# Varying a nanobody against a YlxR domain-containing protein

The target was a YlxR domain-containing protein from Cyanophyceae.

Target sequence: MALKLHRRCVSCQSVALRDSFWRIVRVPIAQDHQILGDRDSKQFQIQLDDGIGRSAYLCKNLDCLQIAQKKNRLGRSLRTHIPPEIFDILKARL

Starting nanobody, numbered sequentially along the chain: QVQLVESGGGLVQPGGSLRLSCAASGFTFSTALMTWVRQAPGKGPEWIADIYRNLPVYRDDSTKGRFTISRDNAKNTLYLQMTSLKPEDTALYYCTAKLLDPPTGDITPEYRGPGTQVTVSS

Predicted starting complex, target first:
């Protein structure tokens, strides 16, 4: 049981096993075709639960979700824009 | 009466493609959180992807890139386009809907369709 990975919530900083958190993942947009027209922020998308990329973790409760939304904790941790719909989707999971 | 009815499943060979549909009625489709979920015999449910407004959010890396969620609000229909199907994709596929109600309480019932069977047989 020794090697389970621990993570820290971006809102409350508590440390626990990875599976106890929501996982929010910044995933690169895979198409080279967009390189020609846009050099900016549309290079990433947000994935939940699973994925390969920079990740942020959040306790599965309303308080931590509201802090993350109000203080842009996910955007700051992932260094990307977080579509507002992400917070509505996470809230619906409660 | 809320109703969700999935269709488009069936028997398909590995490497094949299917498009699943979820026809919705009895609620405002365009503002609902729609989800595709699958469940294989003897396993727990696996959440494939959500879509809210025009934002798809994938939840399962094993199907990402092969499965695409979309919705057509004019037809009140949710879709799952599946390509490169594998035997491991054999499952009952169903859609769910949550009405995101901003005012009171916040608890929104989850509606679920009966599902459509997808069988990938080599």

All structures and binding outcomes described here were computed rather than measured.

## 1. R53L, Y58F and L100I

The first variant combined R53L and Y58F in CDR2 with L100I in CDR3, and was predicted to bind worse than the start. Originally, binder R53 grazed target E85, Y58 lay against target Q47, and L100 touched target D88 and A92. The variant could not be placed reliably on the target, and no single mutation could be blamed. The start remained the running best.

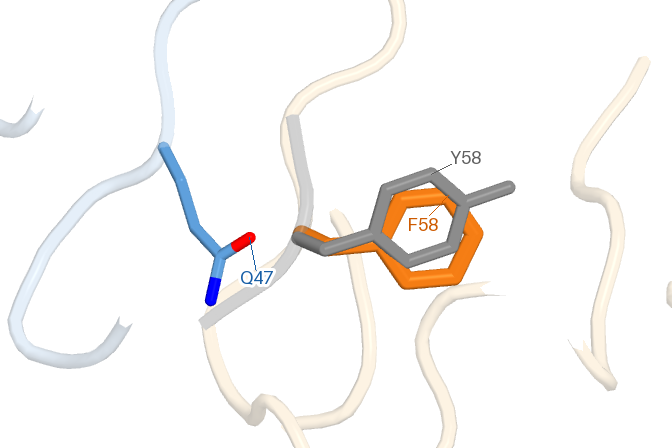
Y58F beside target Q47, with the old side chain in gray, the new one in orange and the target residue in blue. In every panel, a dashed line is a polar contact in that particular model; the text goes by what most predictions agree on, which may be fewer bonds.

## 2. P109G

The predicted effect of P109G, in CDR3, was negative. The proline had no steady contact with the target, and the variant's placement was uncertain, so contacts did not explain the result. Glycine allows far more backbone freedom than proline, which may have been unhelpful in this version of the loop.

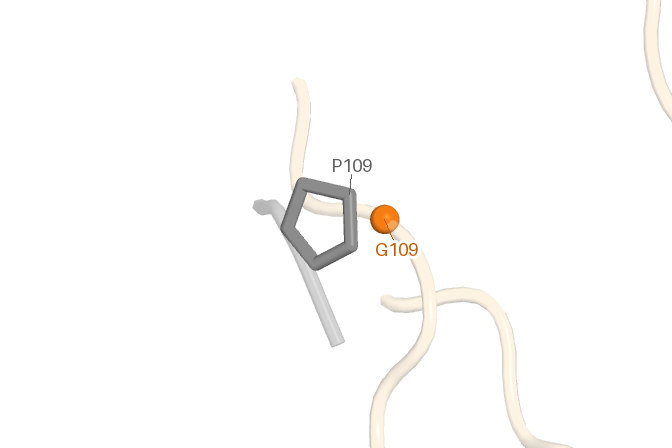
P109G laid onto the earlier design's pose, with no target residue near enough to draw.

## 3. L33V, L55F and K98V

With L33V in CDR1, L55F in CDR2 and K98V in CDR3, the nanobody was predicted to bind far more weakly. Binder L33 had rested on target I89, L55 on target P83, E85 and I86, and K98 had hydrogen-bonded to the backbone of target A92. No dependable complex emerged. Shorter reach at 33, extra bulk at 55 or the missing amine at 98 could each have contributed.

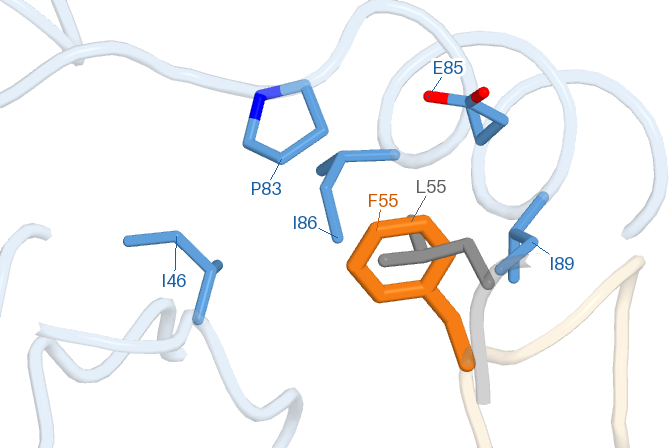
L55F with target I46, P83, E85, I86 and I89.

## 4. R59Q

The CDR2 mutation R59Q made a much poorer predicted binder. Binder R59 had formed a salt bridge with target D49, despite lying near the like charge of target R93. The variant had no trustworthy pose, but neutral glutamine cannot form that bridge, and the loss probably outweighed any relief from repulsion.

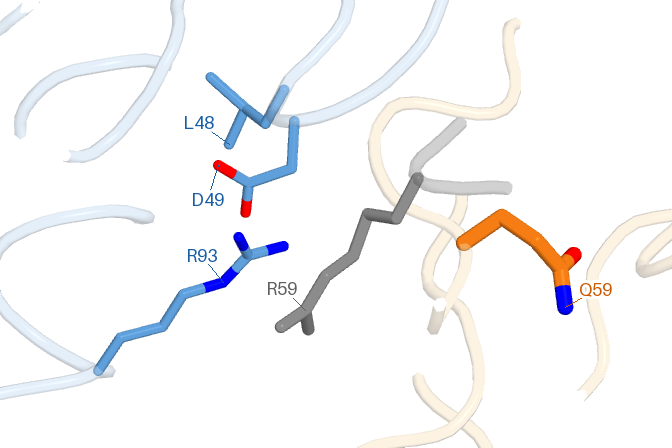
R59Q with target L48, D49 and R93.

## 5. Y58W

Y58W, in CDR2, was predicted to bind better and became the running best. Like tyrosine, tryptophan lay against target Q47 and made a backbone-to-backbone hydrogen bond with target L48. Its larger ring may have covered the glutamine more fully. Elsewhere, binder L55 lost contact with target I86, while a close approach of negative charges between binder D61 and target D50 disappeared.

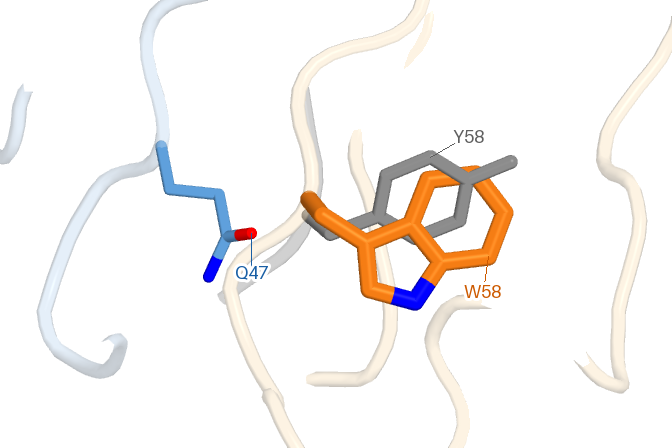
Y58W beside target Q47.

## 6. W58R

At the same position, W58R had a strongly negative predicted effect. Arginine kept the backbone bond to target L48 and the packing on target Q47, even adding a hydrogen bond to the latter. Binder D50 gained a salt bridge with target R93, and L55 regained target I86. However, framework residues D61 and K64 lost their hydrogen bonds to target Q47, suggesting that arginine displaced more useful partners.

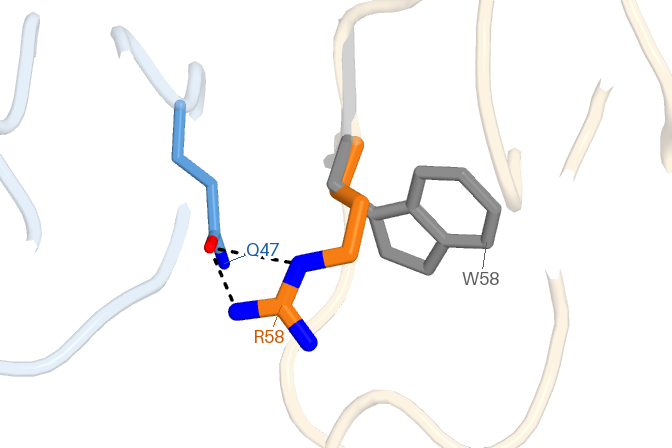
W58R beside target Q47.

## 7. Y52Q, L55Y and P103L

Y52Q and L55Y in CDR2, together with P103L in CDR3, gave a variant predicted to bind far worse. Binder Y52 had spanned target E85, D88 and I89, L55 had touched target P83 and E85, and P103 had no steady partner. The new arrangement was unresolved. Removing one ring from the target helix and crowding another in nearby were plausible, but inseparable, causes.

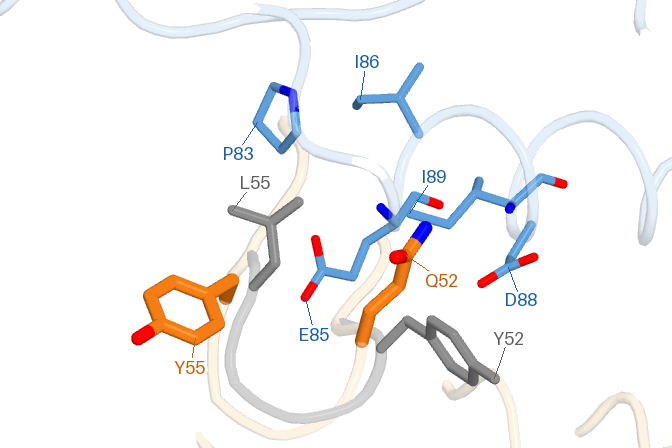
Y52Q and L55Y laid onto the earlier design's pose, with target P83, E85, I86, D88 and I89.

## 8. R59K

The CDR2 variant R59K was predicted to bind much more weakly. It gave no reliable complex, leaving the fate of the salt bridge to target D49 unknown. Since lysine and glutamine both fared badly, positive charge alone seemed insufficient. Arginine's reach and flat, hydrogen-bonding tip probably mattered too.

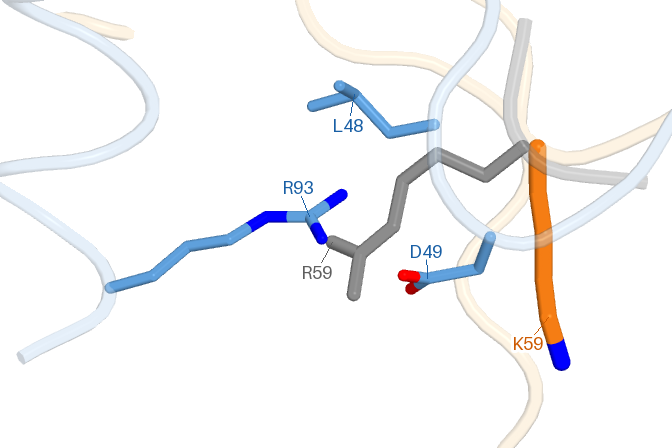
R59K with target L48, D49 and R93.

## 9. L55I

For L55I in CDR2, the predicted effect was strongly negative. Leucine had sat against target P83 and E85, whereas the isoleucine variant could not be positioned with confidence. The two residues are equal in size, but isoleucine branches closer to the backbone, so shape was the likely problem.

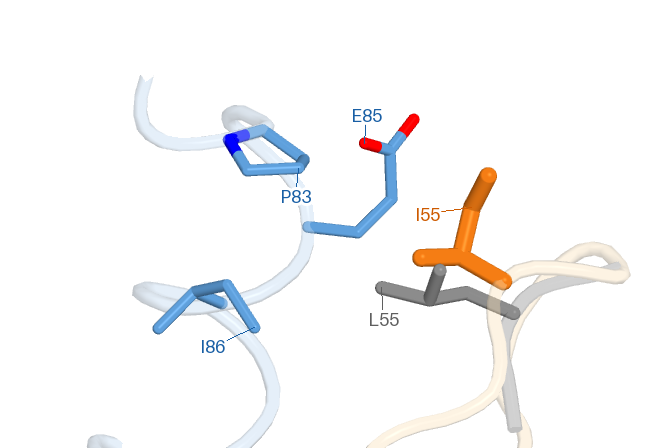
L55I with target P83, E85 and I86.

## 10. G105K

G105K in CDR3 produced a better predicted binder and joined W58 in the running best. Neither glycine nor lysine touched the target steadily, and binder L100 lost its contact with target A92. The contacts therefore did not explain the gain, although replacing glycine may have restricted the loop's motion.

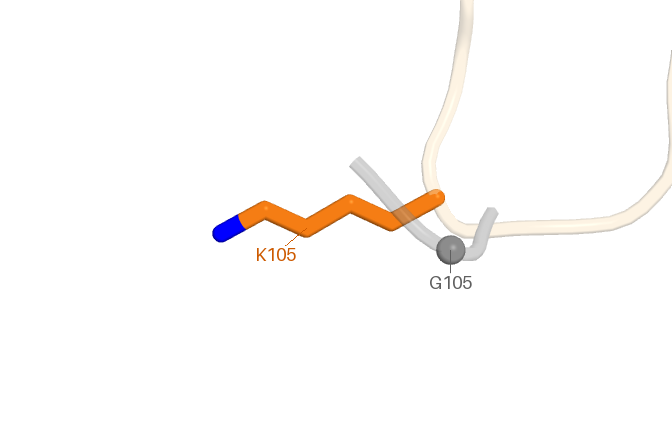
G105K, with no target residue near enough to draw.

## 11. W58R

W58R was tried again, now alongside K105, and was predicted to bind far worse. Arginine kept tryptophan's contacts and hydrogen-bonded to target Q47, binder D50 paired with target R93, and L100 regained target A92. Meanwhile, binder D61 lost its backbone hydrogen bond to target D50. Binder K64 again lost its hydrogen bond to target Q47, supporting the idea that arginine disturbed the neighboring framework contacts.

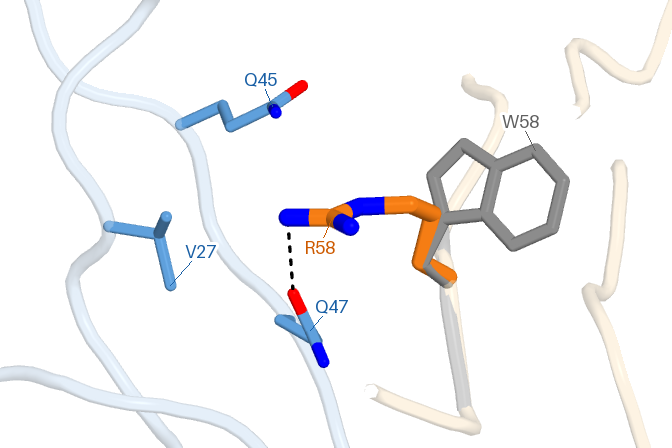
W58R with target V27, Q45 and Q47.

## 12. W58Y, I107V and P109G

This variant paired the reversion W58Y with I107V and P109G in CDR3. It was predicted to bind more tightly and became the running best, retaining K105.

Y58 kept the contacts with target Q47 and L48, while V107 settled against target A92, where isoleucine had made no steady contact. Binder R53 now packed against target E85, K105 reached target D88, and T104 gained a backbone hydrogen bond to target K91. CDR3 may thus have fitted the helix better, though no mutation could be credited alone. P109G had been unfavorable by itself, and tyrosine had trailed tryptophan, so either context mattered or I107V outweighed their costs.

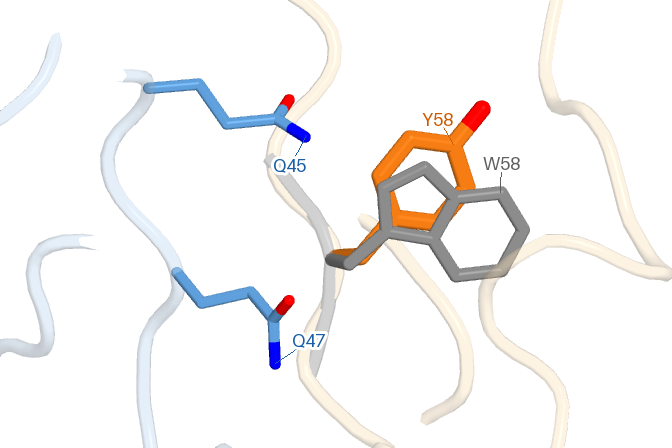
W58Y with target Q45 and Q47.

## 13. V57N, R59Y and K105R

Combining V57N and R59Y in CDR2 with K105R in CDR3 yielded a far poorer predicted binder. Binder V57 had nestled among target Q47, L48, I86 and I89, R59 had paired with target D49, and K105 had touched target D88. No credible pose was obtained. A polar asparagine in a largely hydrophobic patch and the removal of R59 were both reasonable suspects.

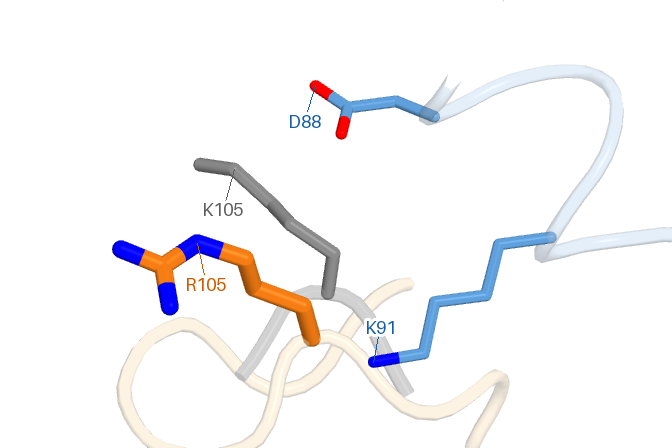
K105R laid onto the earlier design's pose, with target D88 and K91.

## 14. L55I

Repeated with the altered CDR3, L55I was predicted to bind much more weakly. Isoleucine touched target P83, E85 and I86, just as leucine had. However, binder V57 lost target I86, and R59 lost its salt bridge to target D49 along with its proximity to target R93. Binder W47 gained contact with target R93, and binder D50 with target I89 and R93. The altered branching may have shifted CDR2 at a cost these additions could not repay.

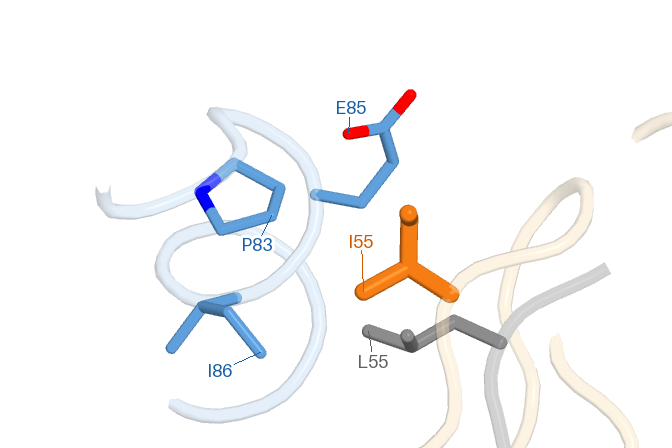
L55I with target P83, E85 and I86.

## 15. N54D, L55I and P103V

The predicted effect of N54D and L55I in CDR2, with P103V in CDR3, was strongly negative. Positions 54 and 103 had no steady target contact before or after, and I55 kept leucine's partners. Binder V57 lost target Q47 and I86, and D61 lost its backbone bond to target D50. In exchange, binder D50 met target I89 and R93, and Y58 reached target Q45. Given its results alone, L55I was the likeliest cause.

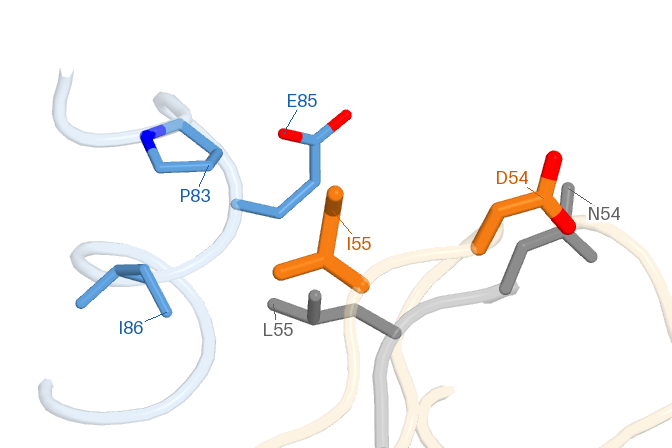
L55I and N54D with target P83, E85 and I86.

## 16. V107T

V107T in CDR3 left predicted binding essentially unchanged, and the running best kept valine. Threonine only brushed target A92, against which valine had packed. The two have similar shapes, and tolerance of a hydroxyl suggested that this hydrophobic contact contributed little by itself.

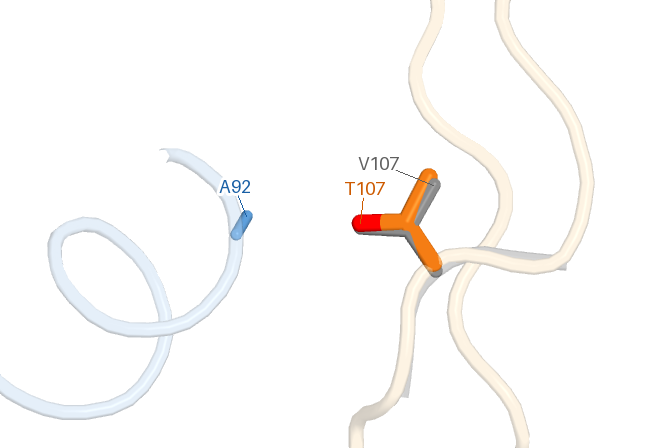
V107T beside target A92.

## The overall best and what the predictions favored

Variant 12 was the overall best and was predicted to bind far better than the start. It carried G105K, I107V and P109G, and its confidently modelled interface also included a salt bridge from binder D106 to target K91.

Final sequence: QVQLVESGGGLVQPGGSLRLSCAASGFTFSTALMTWVRQAPGKGPEWIADIYRNLPVYRDDSTKGRFTISRDNAKNTLYLQMTSLKPEDTALYYCTAKLLDPPTKDVTGEYRGPGTQVTVSS

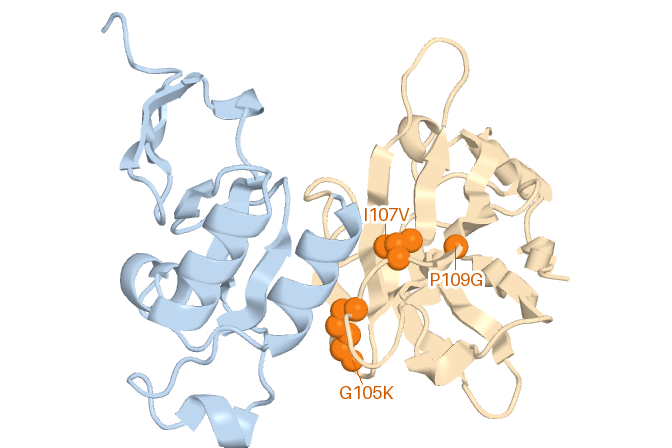
The whole final complex, with the target in pale blue, the binder in pale orange and side chains that differ from the start as orange spheres.

The predictions favored an interface carried by CDR2. The clearest preferences were leucine at 55, against target P83, E85 and I86, and arginine at 59, opposite target D49. Position 58 suited tyrosine or tryptophan, leaving target Q47 available to framework D61 and K64. Aromatic Y52 and hydrophobic L33 and V57 covered target I89, while K98 bonded to the backbone of target A92, although these were only mutated in combinations.

In CDR3, the predictions favored lysine at 105 and a small branched residue at 107, alongside G109, with the loop lying along target D88, K91 and A92. They argued against isoleucine at 55, arginine at 58, replacing R59, and P109G on its own. An added salt bridge was no guarantee of tighter predicted binding: every variant that gained one between binder D50 and target R93 also lost established contacts and fared far worse.